Mutating a nanobody against a Cupriavidus antidote protein

The target is a putative addiction module antidote protein from Cupriavidus.

Target sequence: MKDLEYRTFDPARYLDTDEARAAFLADALMDADHPELFAEALAAVARSRGNIAETAQAAGLSTSGLYKILGADSDPKLSTLRALLDVLGVELTIRPKLAH

Starting nanobody, numbered sequentially rather than by an antibody scheme: DVQLVESGGGLVQAGGSLRLSCAASGFTFSNAIMYWGRQAPGKGREWVSFIIIGIGATAYASSVKGRFTISRDNAKNTLYLQMNNLKPEDTALYYCAKAKYRRPRPLSDDSFFYWGQGTQVTVSS

Backbone model:
Amino acid sequence: MKDLEYRTFDPARYLDTDEARAAFLADALMDADHPELFAEALAAVARSRGNIAETAQAAGLSTSGLYKILGADSDPKLSTLRALLDVLGVELTIRPKLAH
Amino acid sequence: DVQLVESGGGLVQAGGSLRLSCAASGFTFSNAIMYWGRQAPGKGREWVSFIIIGIGATAYASSVKGRFTISRDNAKNTLYLQMNNLKPEDTALYYCAKAKYRRPRPLSDDSFFYWGQGTQVTVSS
Repeated sequence: MKDLEYRTFDPARYLDTDEARAAFLADALMDADHPELFAEALAAVARSRGNIAETAQAAGLSTSGLYKILGADSDPKLSTLRALLDVLGVELTIRPKLAH
Repeated sequence: DVQLVESGGGLVQAGGSLRLSCAASGFTFSNAIMYWGRQAPGKGREWVSFIIIGIGATAYASSVKGRFTISRDNAKNTLYLQMNNLKPEDTALYYCAKAKYRRPRPLSDDSFFYWGQGTQVTVSS
């Protein structure tokens, strides 16, 4: 059970496993009405895994390029997103849309 | 319109238990980041507990660890706070809140949250 004794909210502090990171991204991606949530979730996952500069380098991006992708208004190319997600330890999958 | 409505407060003797509820609407509950907070008379606001609904990650203030449990029911869009072994210092207005963002924000900045009206908890000695 984690302590709630910090001044700044940061969800990255709670993303300790690959399963949690993947679920956090998937939940944010499913919210079509708030696309900014996915960019914010992606940034939180990047922070949870460590150094942003190392993440950028591993994904083939400049540090400034990664920060642009992590911005709330970002709409990166699919190829760029796949490279970044791979570095972050997650993959995209496709499943049939369920009837409601 | 985000709406948060707390209930379940009341008067209870020290050592007793209460379960607070927060009925939520106007947003996708299953991916929300939510808090319970409290404010005692003449004191500053205190965050009590936190949950990332979708992954079930939780945290607690040290003053309530082991006594309070945050939980949720996604089917009912409802957040809960089970409060056990209540003490007079737990007396406060309890409220739930929903974070507006998934990025770092000061917890002291009230504008980063949607707020409920609160439910009063009074613990007599």

All structures and outcomes here are computed predictions, not measurements.

The first mutant, I52F with R103K, is predicted to underperform the starting design. Originally, binder Ile52 in CDR2 rests against target Tyr14 and Phe24, and binder Arg103 in CDR3 forms a salt bridge with target Glu40. The mutant cannot be placed reliably, and neither mutation can be singled out.

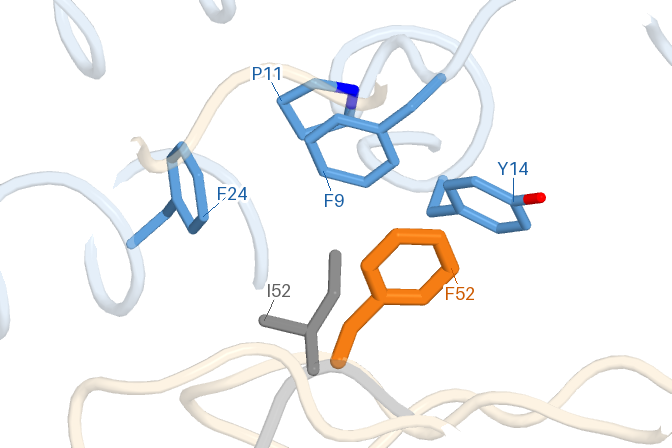
I52F overlaid on the earlier pose near target Tyr14 and Phe24, with the old side chain gray, the new one orange and target residues blue. The close-ups each come from a single predicted structure, whose polar contacts are dashed; the discussion ignores those that don't recur across predictions.

R103W alone probably weakens binding, according to the prediction. No dependable bound arrangement emerges, but tryptophan is bulky and uncharged, so it may fit poorly where the flexible arginine meets target Glu40.

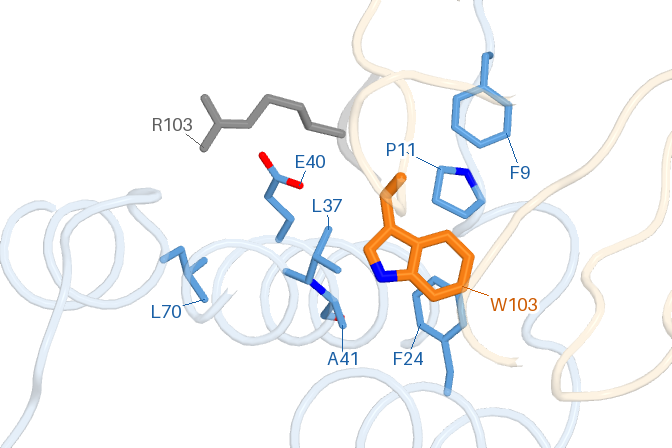
R103W overlaid on the earlier pose near target Leu37, Glu40 and Leu70.

With R102F, R103L and R105K, binding is expected to decrease, and the starting design remains the current lead. The binder's placement is uncertain. Removing positive charge near target Glu40 is a possible cause, though the mutations cannot be separated.

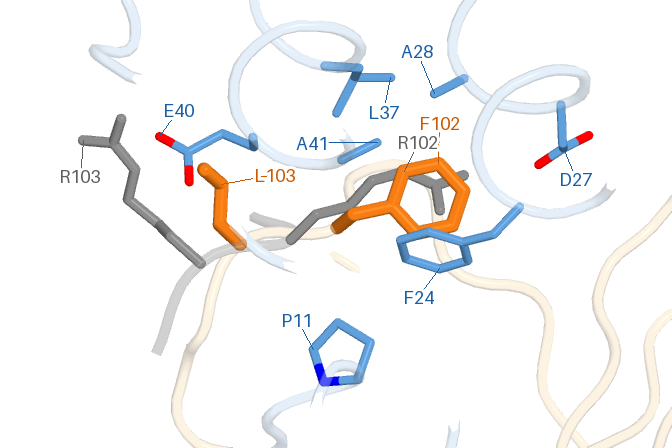
R102F and R103L near target Phe24, Leu37 and Glu40.

The mutant carrying Y101T and R105V is predicted to outperform the current lead, and both mutations are kept. Binder Tyr101 only grazes target Glu40, whereas the shorter threonine hydrogen bonds to it. Binder Val105 preserves the main-chain hydrogen bond with target Phe9, and valine generally suits such strand-like pairing. Elsewhere, binder Thr28 gains a hydrogen bond to target Asp31, while some contacts with the target's N-terminus disappear. Either mutation could supply the gain.

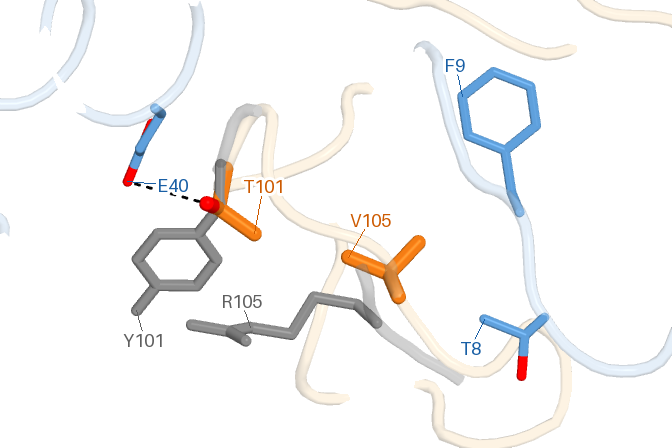
R105V and Y101T near target Thr8, Phe9 and Glu40.

The prediction is that I55F with R103H greatly weakens binding. Histidine is shorter than arginine and mostly neutral, so it may sacrifice binder Arg103's salt bridge to target Glu40 and hydrogen bond to the target Leu70 backbone. Without a trustworthy structure, the phenylalanine's role stays open.

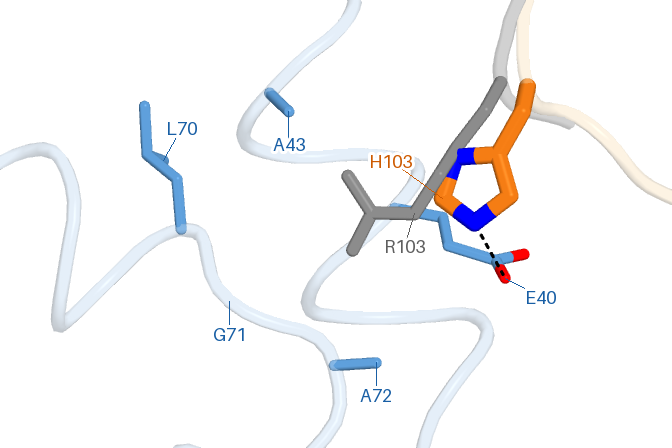
R103H near target Glu40 and Leu70.

Once G54V is introduced, binding is expected to increase greatly, making this mutant the current lead. Binder Gly54 hardly reaches target Asp27, but valine lies against both it and target Phe24. Binder Ser30 and Asn31 also gain hydrogen bonds to that aspartate. Adding a side chain plausibly fills a gap along the target helix and helps seat CDR1.

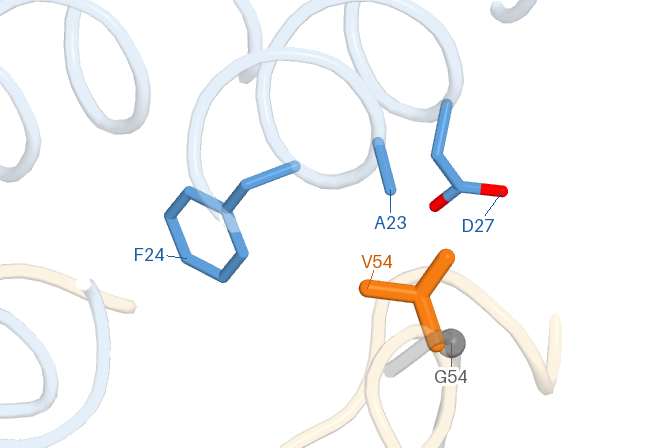
G54V near target Ala23, Phe24 and Asp27.

Combining N31Y, F50V and L107R gives a binder predicted to fall far below the current lead. Binder Tyr31 makes broader contact but gives up hydrogen bonding to the target Asp27 side chain, and the smaller binder Val50 no longer reaches target Tyr14. Binder Arg107 adds hydrogen bonds to the target backbone yet sits near the like-charged target Arg13. These costs apparently outweigh the added contacts.

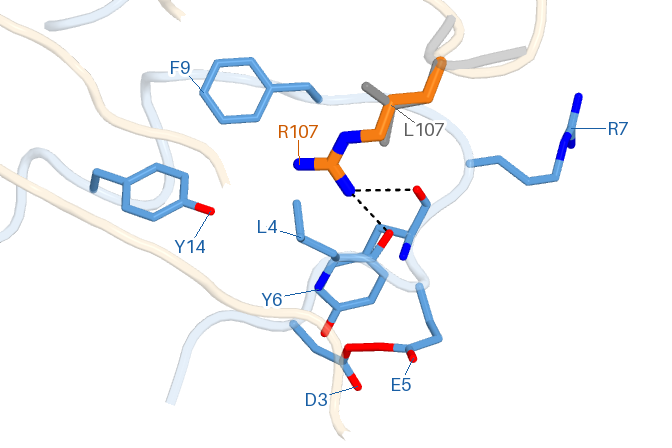
L107R near target Leu4, Tyr6, Arg7 and Phe9.

S108T appears to leave predicted binding unchanged and is not kept. Serine and threonine alike only brush target Arg7, so the extra methyl group has little to act on.

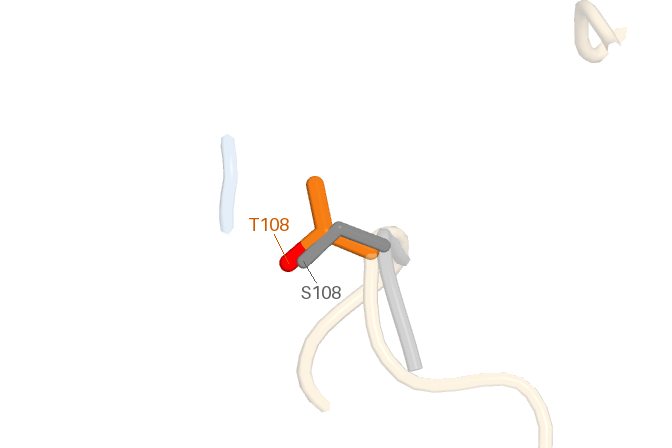
S108T, with no target residue close enough to draw.

With I52F alone, binding is expected to drop sharply. Binder Ile52 nestles among target Phe9, Pro11, Tyr14 and Phe24. The mutant has no reliable placement, but a reasonable inference is that this hydrophobic pocket cannot accommodate a rigid aromatic ring.

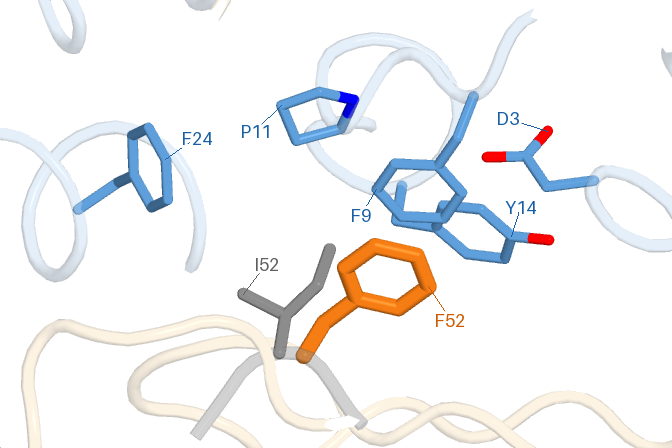
I52F overlaid on the earlier pose among target Phe9, Pro11, Tyr14 and Phe24.

The mutant with I55L, A59G and R102L is predicted to beat the current lead, and all three mutations carry forward. Binder Leu55 retains contact with target Tyr14 and Ala20 and adds Phe24, while binder Gly59 drops a contact with target Met1. Binder Leu102 gives up arginine's salt bridge to target Glu40, keeps its own backbone hydrogen bond there, and settles against target Phe24, Leu37, Glu40 and Ala41. Better nonpolar packing is a plausible explanation, though no single mutation can take the credit.

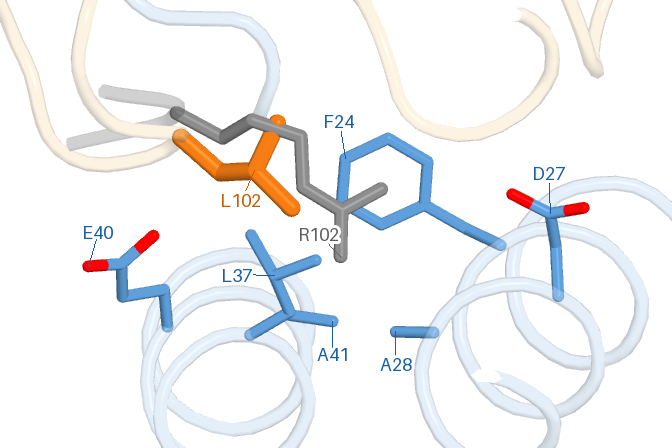
R102L near target Phe24, Leu37, Glu40 and Ala41.

T101H with V105F is computed to weaken binding. Binder His101 loses threonine's hydrogen bond to target Glu40, and binder Leu102 loses packing against target Glu40 and Ala41. Binder Phe105 adds contact with target Phe9, and binder Arg103 regains a salt bridge to target Glu40, but these seemingly do not compensate.

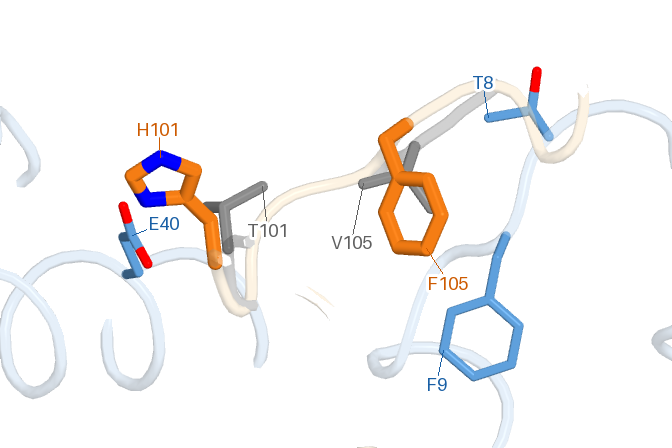
V105F and T101H near target Thr8, Phe9 and Glu40.

After A57V, binding is expected to stay level, so alanine is retained. Both side chains touch target Tyr14, and the larger one finds no new partner.

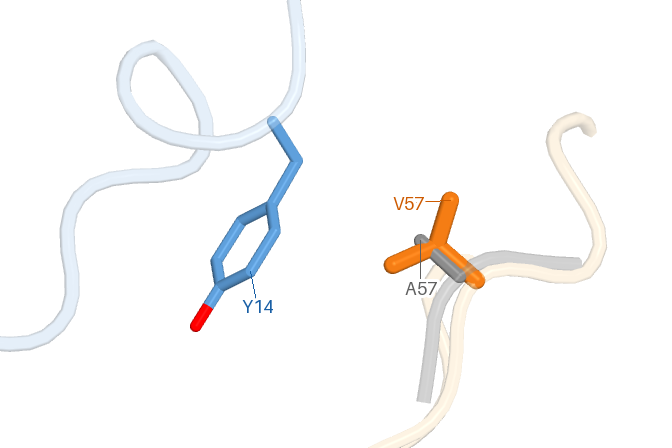
A57V beside target Tyr14.

The V54K mutant is predicted to perform like the current lead, which keeps its valine. Lysine exchanges contacts with target Phe24 and Asp27 for contact with target Ala23 and a hydrogen bond to the target Ala26 backbone. CDR1 loses some hydrogen bonding to target Asp27 but gains some to target Asp31. The trades seem to balance, suggesting that quite different side chains can occupy this gap.

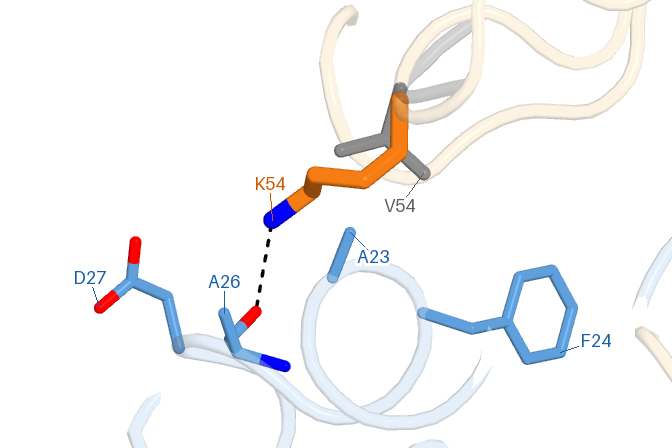
V54K near target Ala23, Phe24, Ala26 and Asp27.

Together, S30G, L55I and L102P are modelled as weakening binding severely. Binder Gly30 lacks the hydroxyl that bonds to target Asp27, and binder Ile55 loses target Phe24. Binder Pro102, which has no amide hydrogen to donate, loses the backbone hydrogen bond to target Glu40 along with contact to target Ala41. Any of these losses could contribute.

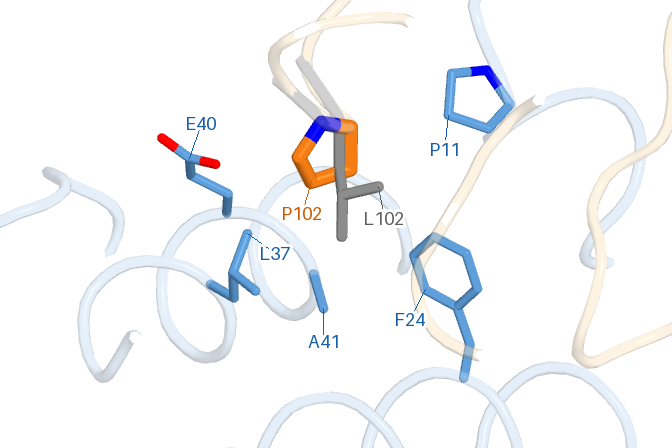
L102P near target Phe24, Leu37, Glu40 and Ala41.

Once V54H and L102W are combined, expected binding falls steeply. Binder His54 hydrogen bonds to target Asp27 but leaves target Phe24, while binder Ser30 and Asn31 lose hydrogen bonds to that aspartate. Binder Trp102 still covers target Phe24, Leu37 and Ala41. The bulkier rings may be disturbing how CDR1 sits.

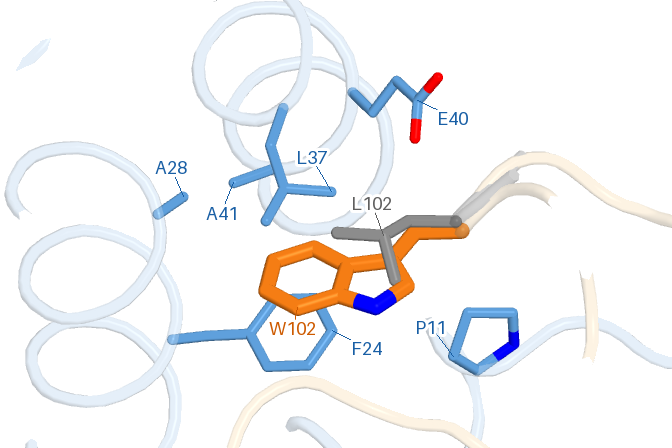
L102W near target Phe24, Ala28, Leu37 and Ala41.

The binder bearing I33R, R103K and L107N is predicted to trail the current lead by a wide margin. Binder Arg33 abandons target Phe9 and Pro11, binder Lys103 loses the hydrogen bond to target Leu70, and binder Asn107 loses both packing against target Leu4 and Phe9 and backbone pairing with target Arg7. The whole binder shifts, perhaps because polar groups now face a hydrophobic patch.

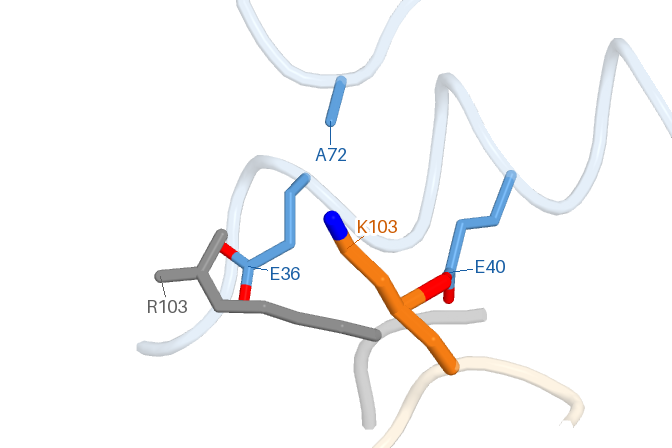
R103K near target Glu36, Glu40 and Ala72, with the old binder overlaid on the new pose.

The prediction for I33L, F50R and L102I is much weaker binding. Binder Leu33 and Ile102 keep their predecessors' partners. Binder Arg50 hydrogen bonds to target Tyr14, but both it and binder Leu107 lose target Leu4, and binder Tyr35 loses target Phe9. A charge in this nonpolar cluster is the likeliest cause, although it is not tested alone.

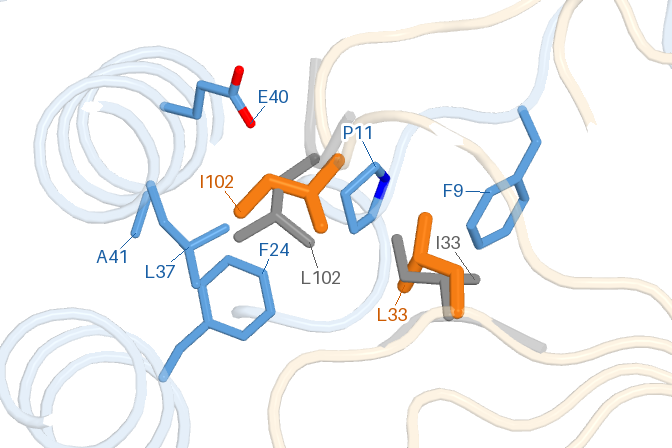
L102I and I33L near target Phe9, Pro11, Phe24 and Leu37.

With P104G, V105K and L107P, binding is expected to decrease greatly. No reliable complex is available to explain why. Glycine may loosen the loop where binder Pro104 meets target Asp10 and Arg47, and proline at binder position 107 may disrupt backbone pairing with target Arg7.

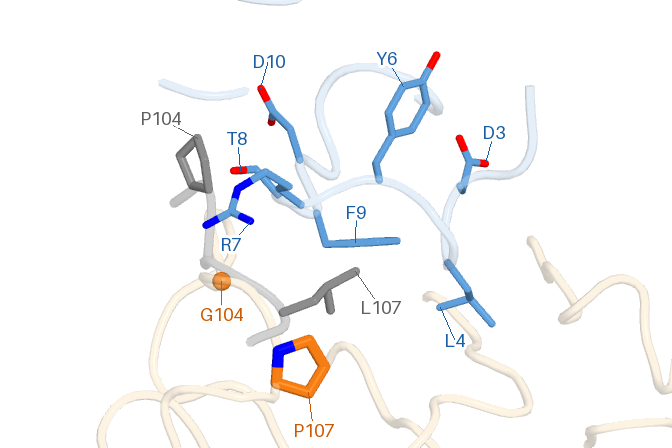
L107P and P104G overlaid on the earlier pose near target Leu4, Arg7, Phe9 and Asp10.

The highest-ranked design carries G54V, I55L, A59G, Y101T, R102L and R105V. Its interface is confidently modelled, and it is predicted to bind far better than the start.

Final sequence: DVQLVESGGGLVQAGGSLRLSCAASGFTFSNAIMYWGRQAPGKGREWVSFIIIVLGATGYASSVKGRFTISRDNAKNTLYLQMNNLKPEDTALYYCAKAKTLRPVPLSDDSFFYWGQGTQVTVSS

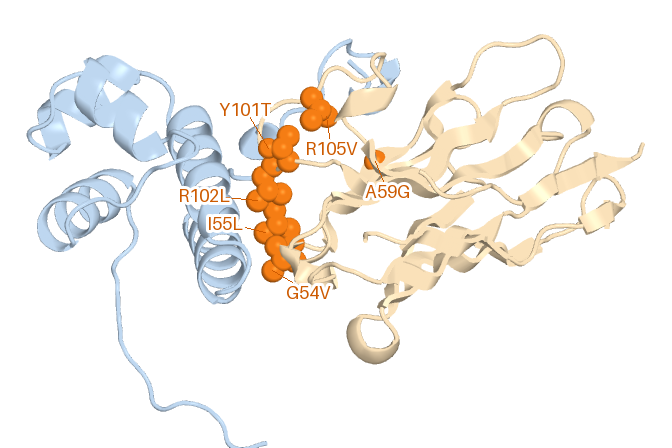
The final complex, with the target pale blue, the binder pale orange and side chains that differ from the start as orange spheres.

The predictions favor a binder that covers the target's hydrophobic surface, around Leu4, Phe9, Tyr14, Phe24 and Leu37, with well-sized nonpolar side chains: binder Ile33, Phe50, Ile52, Leu55, Leu102 and Leu107. Binder position 54 benefits from a side chain, with valine and lysine doing similarly well, while positions 57 and 108 tolerate small changes.

Around that core, the predictions favor small hydrogen-bonding residues at binder positions 28, 30 and 31 facing target Asp27 and Asp31, and binder Thr101 and Arg103 beside target Glu40. They also favor keeping binder Pro104 and the backbone pairing of binder positions 105 and 107 with target Phe9 and Arg7. They disfavor phenylalanine at binder position 52 and tryptophan at 103. Less certainly, because the evidence comes from combined mutations, they disfavor charged or polar side chains at binder positions 33, 50 and 107, and proline where the CDR3 backbone hydrogen bonds to the target.